User: The target is a STAS/SEC14 domain-containing protein from Maribacter sp., and the binder is a nanobody.

Target sequence: MSIAIKHKVFKDFLRVEFKGKRTPGEELEEGIAAWKQVADMARNTNLNRIMVVSRVKGRLPAESAFNITQSLDIIGWQVDFIIAGVVPDKIAFTNLSIFETIMQNLGYEGKIFEQEGDAKKWLLSI

Starting design: QVQLQESGGGLVQAGGSLRLSCAASGSVDSIVVAGWYRQAPGKQREFVAISFGGITDYAGSVKGRFTISRDNAKNTVYLQMNSLEPEDTAVYYCNVLANRRFYWGQGTQVTVSA

Here is the predicted structure of the unmutated complex.
Amino acid sequence: MSIAIKHKVFKDFLRVEFKGKRTPGEELEEGIAAWKQVADMARNTNLNRIMVVSRVKGRLPAESAFNITQSLDIIGWQVDFIIAGVVPDKIAFTNLSIFETIMQNLGYEGKIFEQEGDAKKWLLSI
Amino acid sequence: QVQLQESGGGLVQAGGSLRLSCAASGSVDSIVVAGWYRQAPGKQREFVAISFGGITDYAGSVKGRFTISRDNAKNTVYLQMNSLEPEDTAVYYCNVLANRRFYWGQGTQVTVSA
Repeated sequence: MSIAIKHKVFKDFLRVEFKGKRTPGEELEEGIAAWKQVADMARNTNLNRIMVVSRVKGRLPAESAFNITQSLDIIGWQVDFIIAGVVPDKIAFTNLSIFETIMQNLGYEGKIFEQEGDAKKWLLSI
Repeated sequence: QVQLQESGGGLVQAGGSLRLSCAASGSVDSIVVAGWYRQAPGKQREFVAISFGGITDYAGSVKGRFTISRDNAKNTVYLQMNSLEPEDTAVYYCNVLANRRFYWGQGTQVTVSA
């Protein structure tokens, strides 16, 4: 997996950071694997408030994003999870906004932000 | 509930055109994401096209030849397929996100003869 995952457990939320570069042609498989690890971490720490900071390079194809959200059962994403996505890069932010729209339309609580401070404020207020 | 009905498949000669339709019926609130996939015999289902919020994207093998579109008033998704090649032969499936759920059609056969 070309995406490196780091985490830190806080009292009220799990902070996860993605780094690295997407492998062309493997974006779907890498995405499912990365998000499965996040779901596992949230369960293992008994935290349902999750911040994910994405510093991954490379565009995520829209079909990969759509297919990832169709794999939530394999990922193990729970309905009580609340996710704040932090995407500091503006181009990547626009590219990944499809996740927010799909997840909200599926009935999950989630939102993406450009700045970590805004994400933390939202995540802890909800 | 939502039901998807594909139509417009058939037999066509290479270089020809077909237009696939996928009509969503039942209690449809709105189609948030629409996509087309295809599966040739003995192969895995593969992505063809996606439409979301005015954004479209295509598999590299069909880009420039296929066009996804939709008519929101009719809750219908289309795939215009031009310059068809024998390698486009497959069952084509419609996939949508609507009513907070994913729905799949049963598929329509497209056969392209040399």

How does the nanobody sit?

Expert: All structures and binding outcomes here are computed, not measured. Numbering is sequential along each chain, with no antibody scheme.

The nanobody covers a mostly helical patch. Its Val33 (CDR1), Ile50 (CDR2), and Asn95, Leu97 and Phe102 (CDR3) gather around the target's Phe66, Ile102 and Leu106. The binder's Val32 and Arg100 lie against target Asn105, while framework residues Tyr37 and Phe47 meet target Asn67 and Glu63. Each trial mutates the best design so far, called the reference.

User: What do Phe52Tyr and Asp57Glu do in CDR2?

Expert: The pair is predicted to bind much better and becomes the reference. Tyr52 keeps phenylalanine's contact with target Ile98 but leaves Thr101. Glu57 retains aspartate's salt bridge to target Arg59 and, being longer, also touches Ala62 and hydrogen-bonds to its backbone. That reach may help, though this trial cannot separate the two mutations.

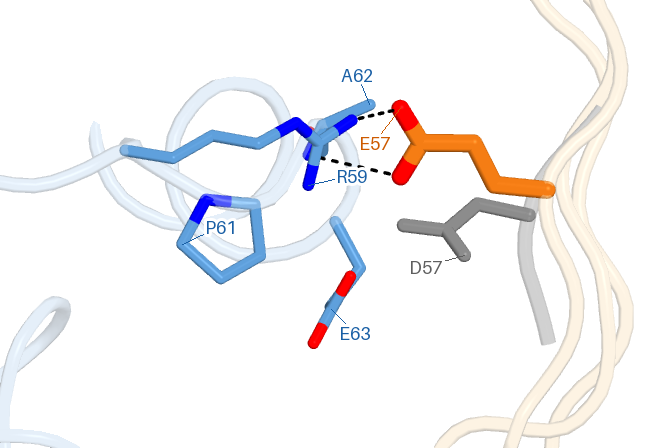
Asp57Glu near Arg59, Pro61, Ala62 and Glu63, with the old side chain gray, the new one orange and target residues blue. Dashes in these pictures mark polar contacts in a single prediction; only those that persist from model to model count as bonds in the text.

User: With those carried forward, what about Val32Leu and Asn95Asp?

Expert: Predicted binding is worse, so the reference stays. Leu32 adds target Thr101 to its Asn105 contact, and Asp95, like asparagine, touches target Phe66 and hydrogen-bonds to Gln70. However, binder Leu97 loses target Leu106. A charge beside Phe66 may be costly, but either mutation could be responsible.

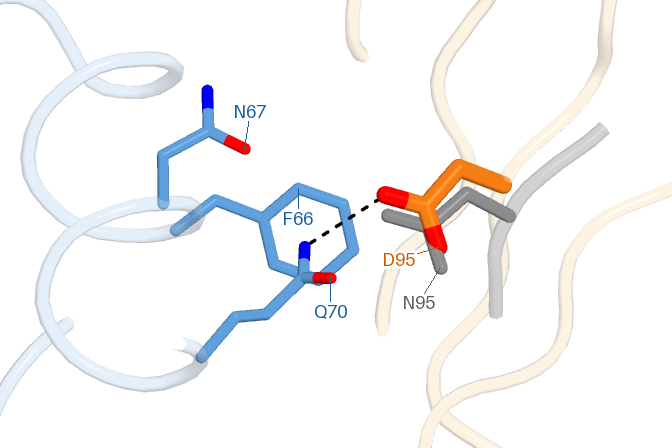
Asn95Asp with target Phe66, Asn67 and Gln70.

User: And Glu57Arg with Leu97Asp?

Expert: This variant is predicted to bind far worse, and it cannot be placed reliably on the target. Its contacts are therefore unknown. Plausibly, arginine repels the former salt-bridge partner, target Arg59, while aspartate brings charge to where leucine met the target's nonpolar Ile102 and Leu106.

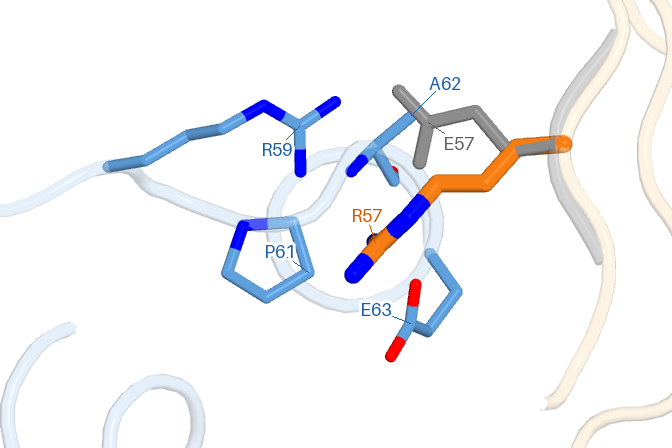
Glu57Arg laid onto the earlier design's pose, with target Arg59, Pro61, Ala62 and Glu63.

User: How does Tyr52Lys fare?

Expert: It is expected to bind much worse, again without a trustworthy pose. Tyrosine rests against target Ile98, and a flexible, charged lysine is probably a poor substitute for that broad ring.

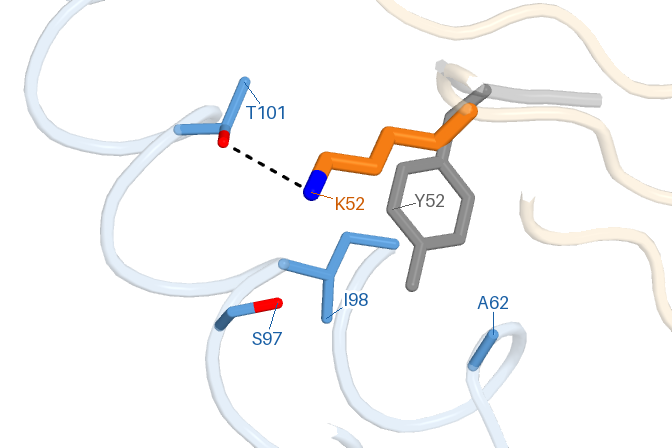
Tyr52Lys with target Ala62, Ser97, Ile98 and Thr101.

User: What about Phe102Val in CDR3?

Expert: The prediction is for worse binding. Phenylalanine spans target Phe66, Thr69, Gln70 and Leu106, whereas valine reaches only Phe66 and Gln70. Binder Asn95 also loses its hold on those two, and Tyr37 its hydrogen bond to target Asn67. The ring seems to support its neighbours as well as covering surface.

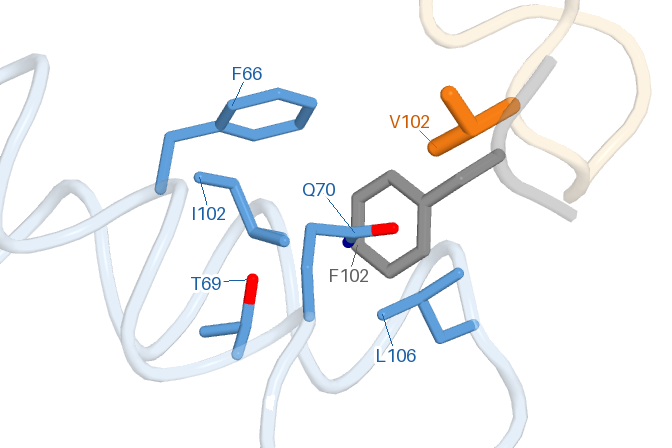
Phe102Val with target Phe66, Thr69, Gln70, Ile102 and Leu106.

User: Suppose the same loop takes Leu97Ser and Arg100Ser?

Expert: Together they are predicted to bind far worse. Ser97 gives up target Ile102 and Leu106, instead touching Phe66 and hydrogen-bonding to Asn105. Where arginine lay against target Asn105, Ser100 bonds to its backbone and touches Leu106. Binder Tyr52 gains a backbone hydrogen bond too. These new bonds apparently cannot compensate for removing two larger side chains.

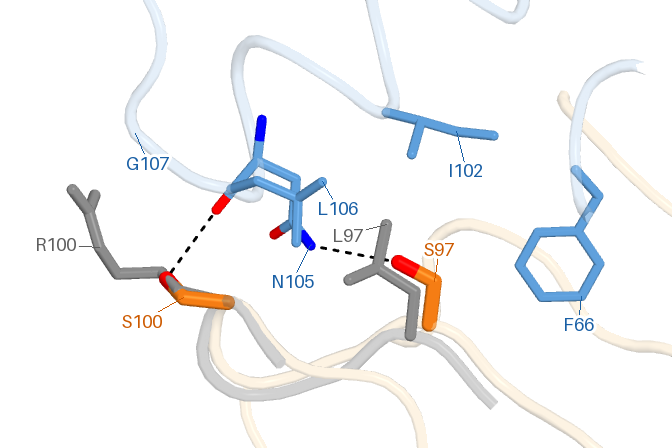
Leu97Ser and Arg100Ser with target Phe66, Ile102, Asn105, Leu106 and Gly107.

User: What does Asn95Met do?

Expert: Modelled binding is much worse. Methionine still touches target Phe66 but loses asparagine's hydrogen bond to Gln70, and binder Ile50 parts from target Ala62. A compact polar side chain seems better suited to this spot.

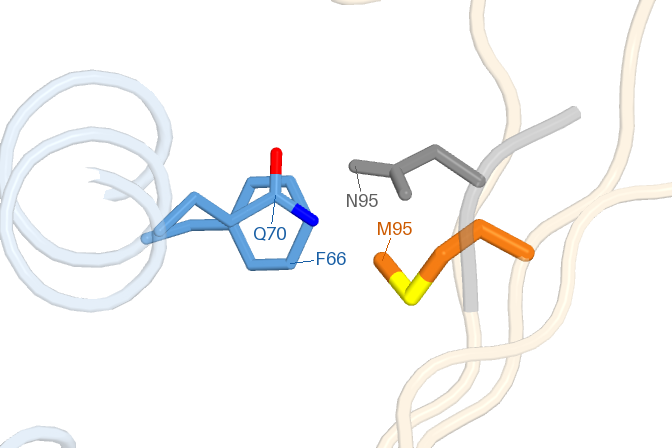
Asn95Met with target Phe66 and Gln70.

User: And Ser30Arg in CDR1, together with Phe102His?

Expert: The combination is predicted to bind worse. Serine has no lasting target contact, while Arg30 hydrogen-bonds to target Asn105. His102 keeps target Phe66, Thr69 and Gln70 but loses Leu106, and binder Leu97 picks up Phe66. The smaller, more polar ring may cover this patch less well, though this trial alone cannot assign the cause.

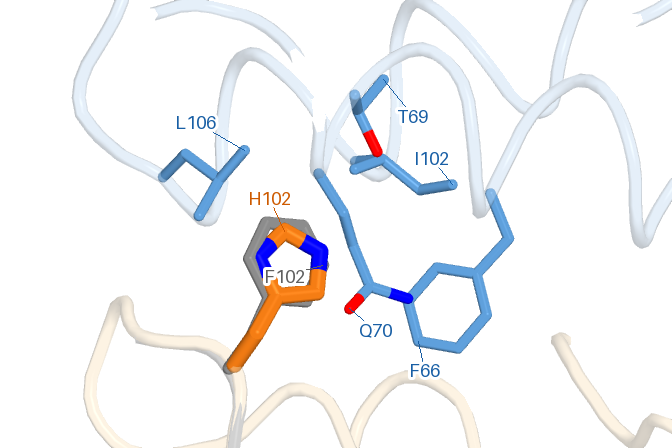
Phe102His with target Phe66, Thr69, Gln70, Ile102 and Leu106.

User: How about Arg100Leu by itself?

Expert: It is expected to bind far worse. The side chain's contact moves from target Asn105 to Leu106. Arginine's length and polar tip may suit this helix end, but so small a contact change does not explain so large a loss.

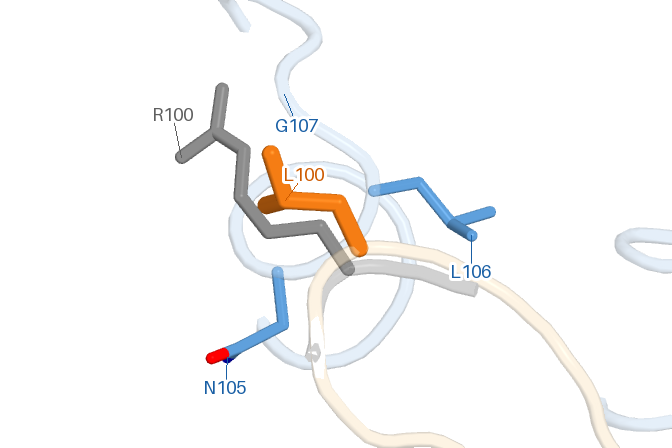
Arg100Leu with target Asn105, Leu106 and Gly107.

User: What happens with Val96Phe and Phe102Ile?

Expert: Binding is predicted to be worse. Val96 only grazes target Phe66, and Phe96 finds no consistent partner. Ile102 on the binder keeps target Phe66 and Gln70 but drops Thr69 and Leu106. Binder Leu97 gains Phe66, while Asn95 loses its bond to Gln70. The resemblance to Phe102Val points toward the missing ring, although Phe96 may contribute.

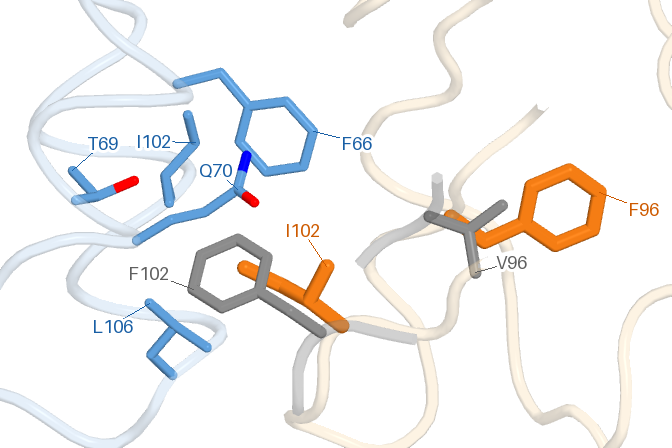
Val96Phe and Phe102Ile with target Phe66, Thr69, Gln70, Ile102 and Leu106.

User: And Ser30Arg alone?

Expert: Predicted binding is about the same, and the reference keeps serine. Here Arg30 merely brushes target Asn105, while binder Tyr52 gains a hydrogen bond to the backbone of target Ile98. This suggests that histidine caused the loss in the earlier pairing.

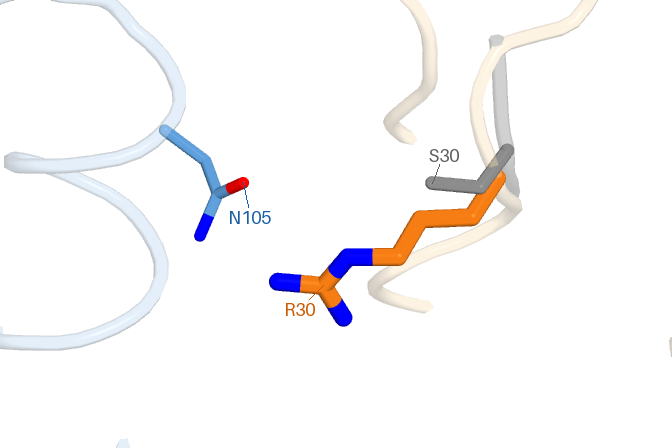
Ser30Arg with target Asn105.

User: What about Ile50Leu with Phe102Thr?

Expert: This pair is modelled to bind worse. Leu50 matches isoleucine's contacts with target Ala62, Glu63 and Phe66. Thr102 hydrogen-bonds to target Gln70 but no longer reaches Thr69 or Leu106. Binder Glu57 gains a bond to the Glu63 backbone, and Leu97 meets Phe66. Reduced coverage at binder position 102 is the likelier cause, though Leu50 is not tested alone.

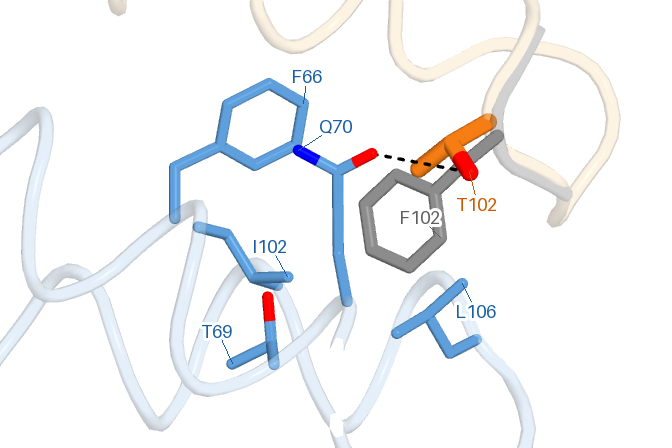
Phe102Thr with target Phe66, Thr69, Gln70, Ile102 and Leu106.

User: How does Val33Thr in CDR1 turn out?

Expert: It is predicted to bind much worse. Valine touches target Phe66 and Ile102, but threonine keeps only Ile102. Binder Tyr37 picks up Phe66, and Ile50 loses target Ala62. Threonine is close to valine in shape, so its hydroxyl is probably unwelcome in this nonpolar setting.

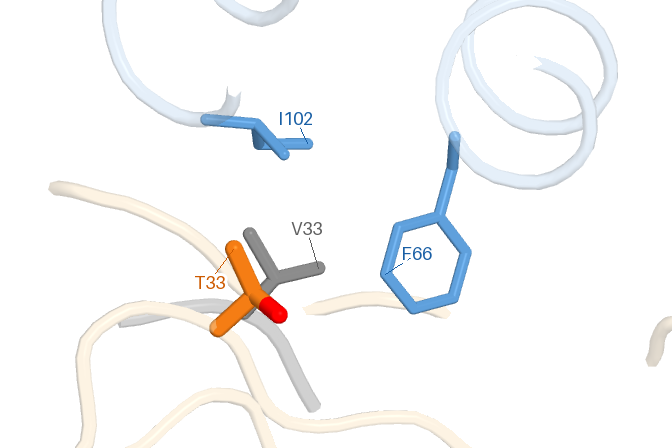
Val33Thr with target Phe66 and Ile102.

User: And Glu57Ile?

Expert: Far worse binding is predicted. The salt bridge to target Arg59 and the bond to the Ala62 backbone disappear, leaving isoleucine just skimming Ala62 and Glu63. Binder Ile50, Asn95 and Phe102 also shed contacts, although Tyr37 gains one. The acid appears to anchor this edge of the interface.

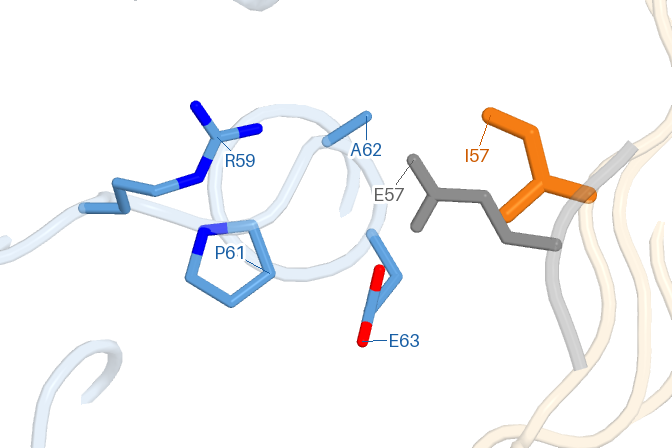
Glu57Ile with target Arg59, Pro61, Ala62 and Glu63.

User: What does Ile55Gly do in CDR2?

Expert: It is predicted to bind better and becomes the reference. Neither residue has a sustained target contact, so contacts do not explain the gain. Glycine allows backbone angles that isoleucine disfavors, which might help the loop carrying Tyr52 and Glu57 to settle.

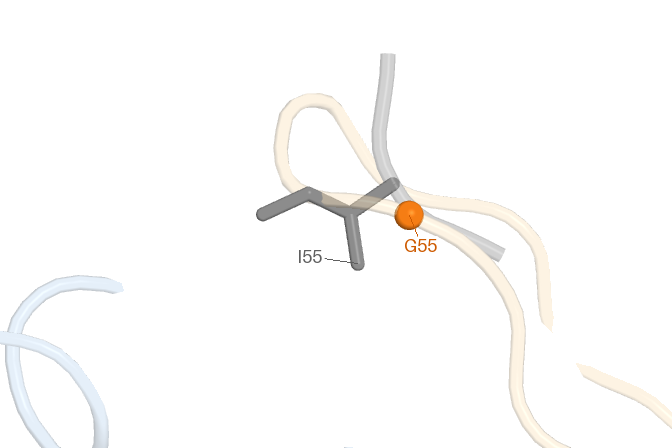
Ile55Gly, with no target residue close enough to be drawn.

User: With Gly55 carried forward, how does Leu97Met fare?

Expert: The computed outcome is worse binding. Methionine keeps leucine's contacts with target Ile102 and Leu106 and adds Phe66 and Asn105, so lost contacts are not the explanation. Leucine's branched, less flexible shape may simply fit better.

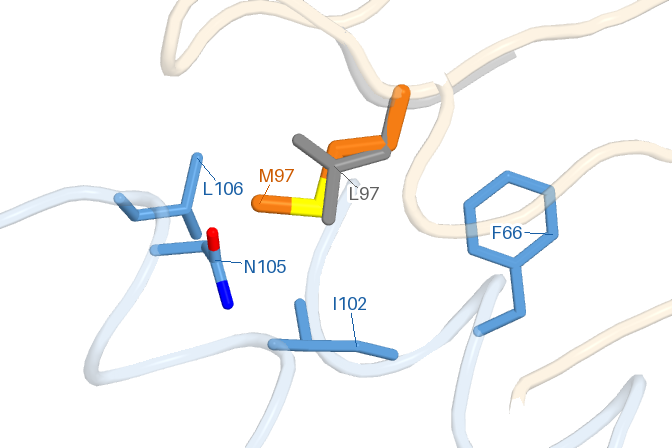
Leu97Met with target Phe66, Ile102, Asn105 and Leu106.

User: And Tyr52Ile?

Expert: That mutation is expected to bind much worse. Tyrosine touches target Ala62 and Ile98 in this reference, whereas isoleucine keeps Ile98 and trades Ala62 for Ile102. Binder Arg100 also loses target Asn105. Taken with the lysine trial, this suggests a need for an aromatic ring, beyond nonpolar character alone.

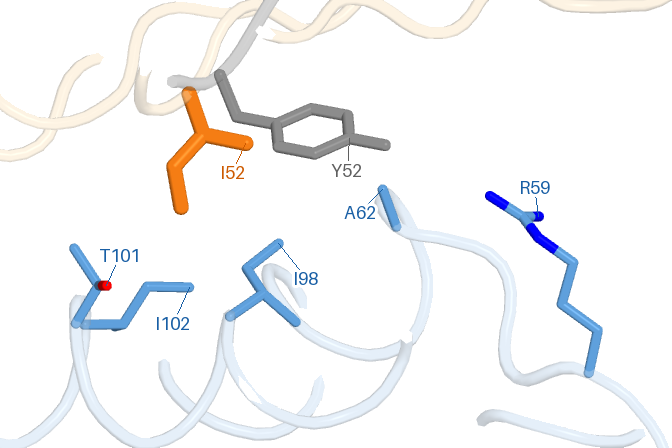
Tyr52Ile with target Arg59, Ala62, Ile98, Thr101 and Ile102.

User: What about Val33Leu with Asn95Tyr?

Expert: Predicted binding is far worse. Leu33 keeps target Ile102 but swaps Phe66 for Ile98, and Tyr95 touches Phe66 without bonding to Gln70. New contacts form elsewhere, but binder Tyr37 loses its bond to target Asn67, Ile50 leaves Ala62, and Phe102 leaves Thr69. Added bulk may crowd the centre, though neither mutation is isolated.

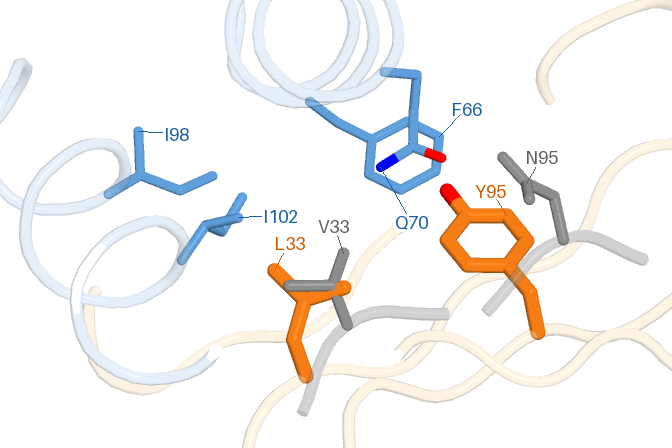
Val33Leu and Asn95Tyr with target Phe66, Gln70, Ile98 and Ile102.

User: Which design is best overall?

Expert: The one carrying Phe52Tyr, Ile55Gly and Asp57Glu, all in CDR2. It has a confidently modelled interface and is predicted to bind far better than the start.

Final design: QVQLQESGGGLVQAGGSLRLSCAASGSVDSIVVAGWYRQAPGKQREFVAISYGGGTEYAGSVKGRFTISRDNAKNTVYLQMNSLEPEDTAVYYCNVLANRRFYWGQGTQVTVSA

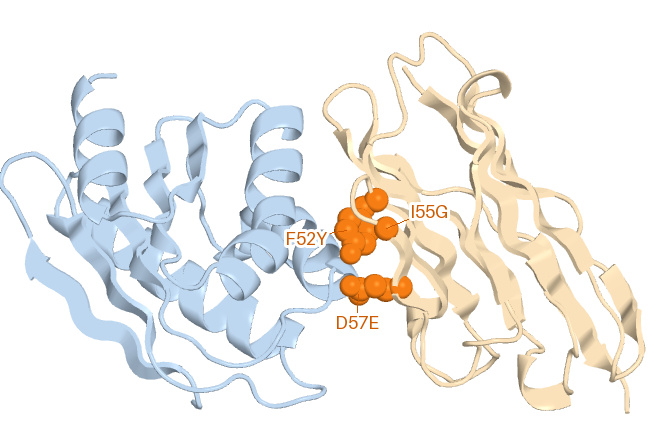
The whole final complex, with the target pale blue, the binder pale orange and side chains that differ from the start as orange spheres.

User: So what does this target want from a binder?

Expert: The predictions favor closely fitted nonpolar side chains over the target's Phe66, Ile102 and Leu106: valine at binder position 33, leucine at 97 and phenylalanine at 102, with Ile50 alongside. Around these, they favor an aromatic ring at 52 against target Ile98, an acid at 57 facing Arg59, asparagine at 95 bonding to Gln70, and arginine at 100 beside Asn105. Glycine is preferred at 55, apparently for an indirect reason.

They argue against adding polarity at binder position 33, shrinking 102, enlarging 95, replacing Arg100, or removing the ring at 52 or the acid at 57. Extra contacts alone are a poor guide, since several variants gain them and are still predicted to bind worse.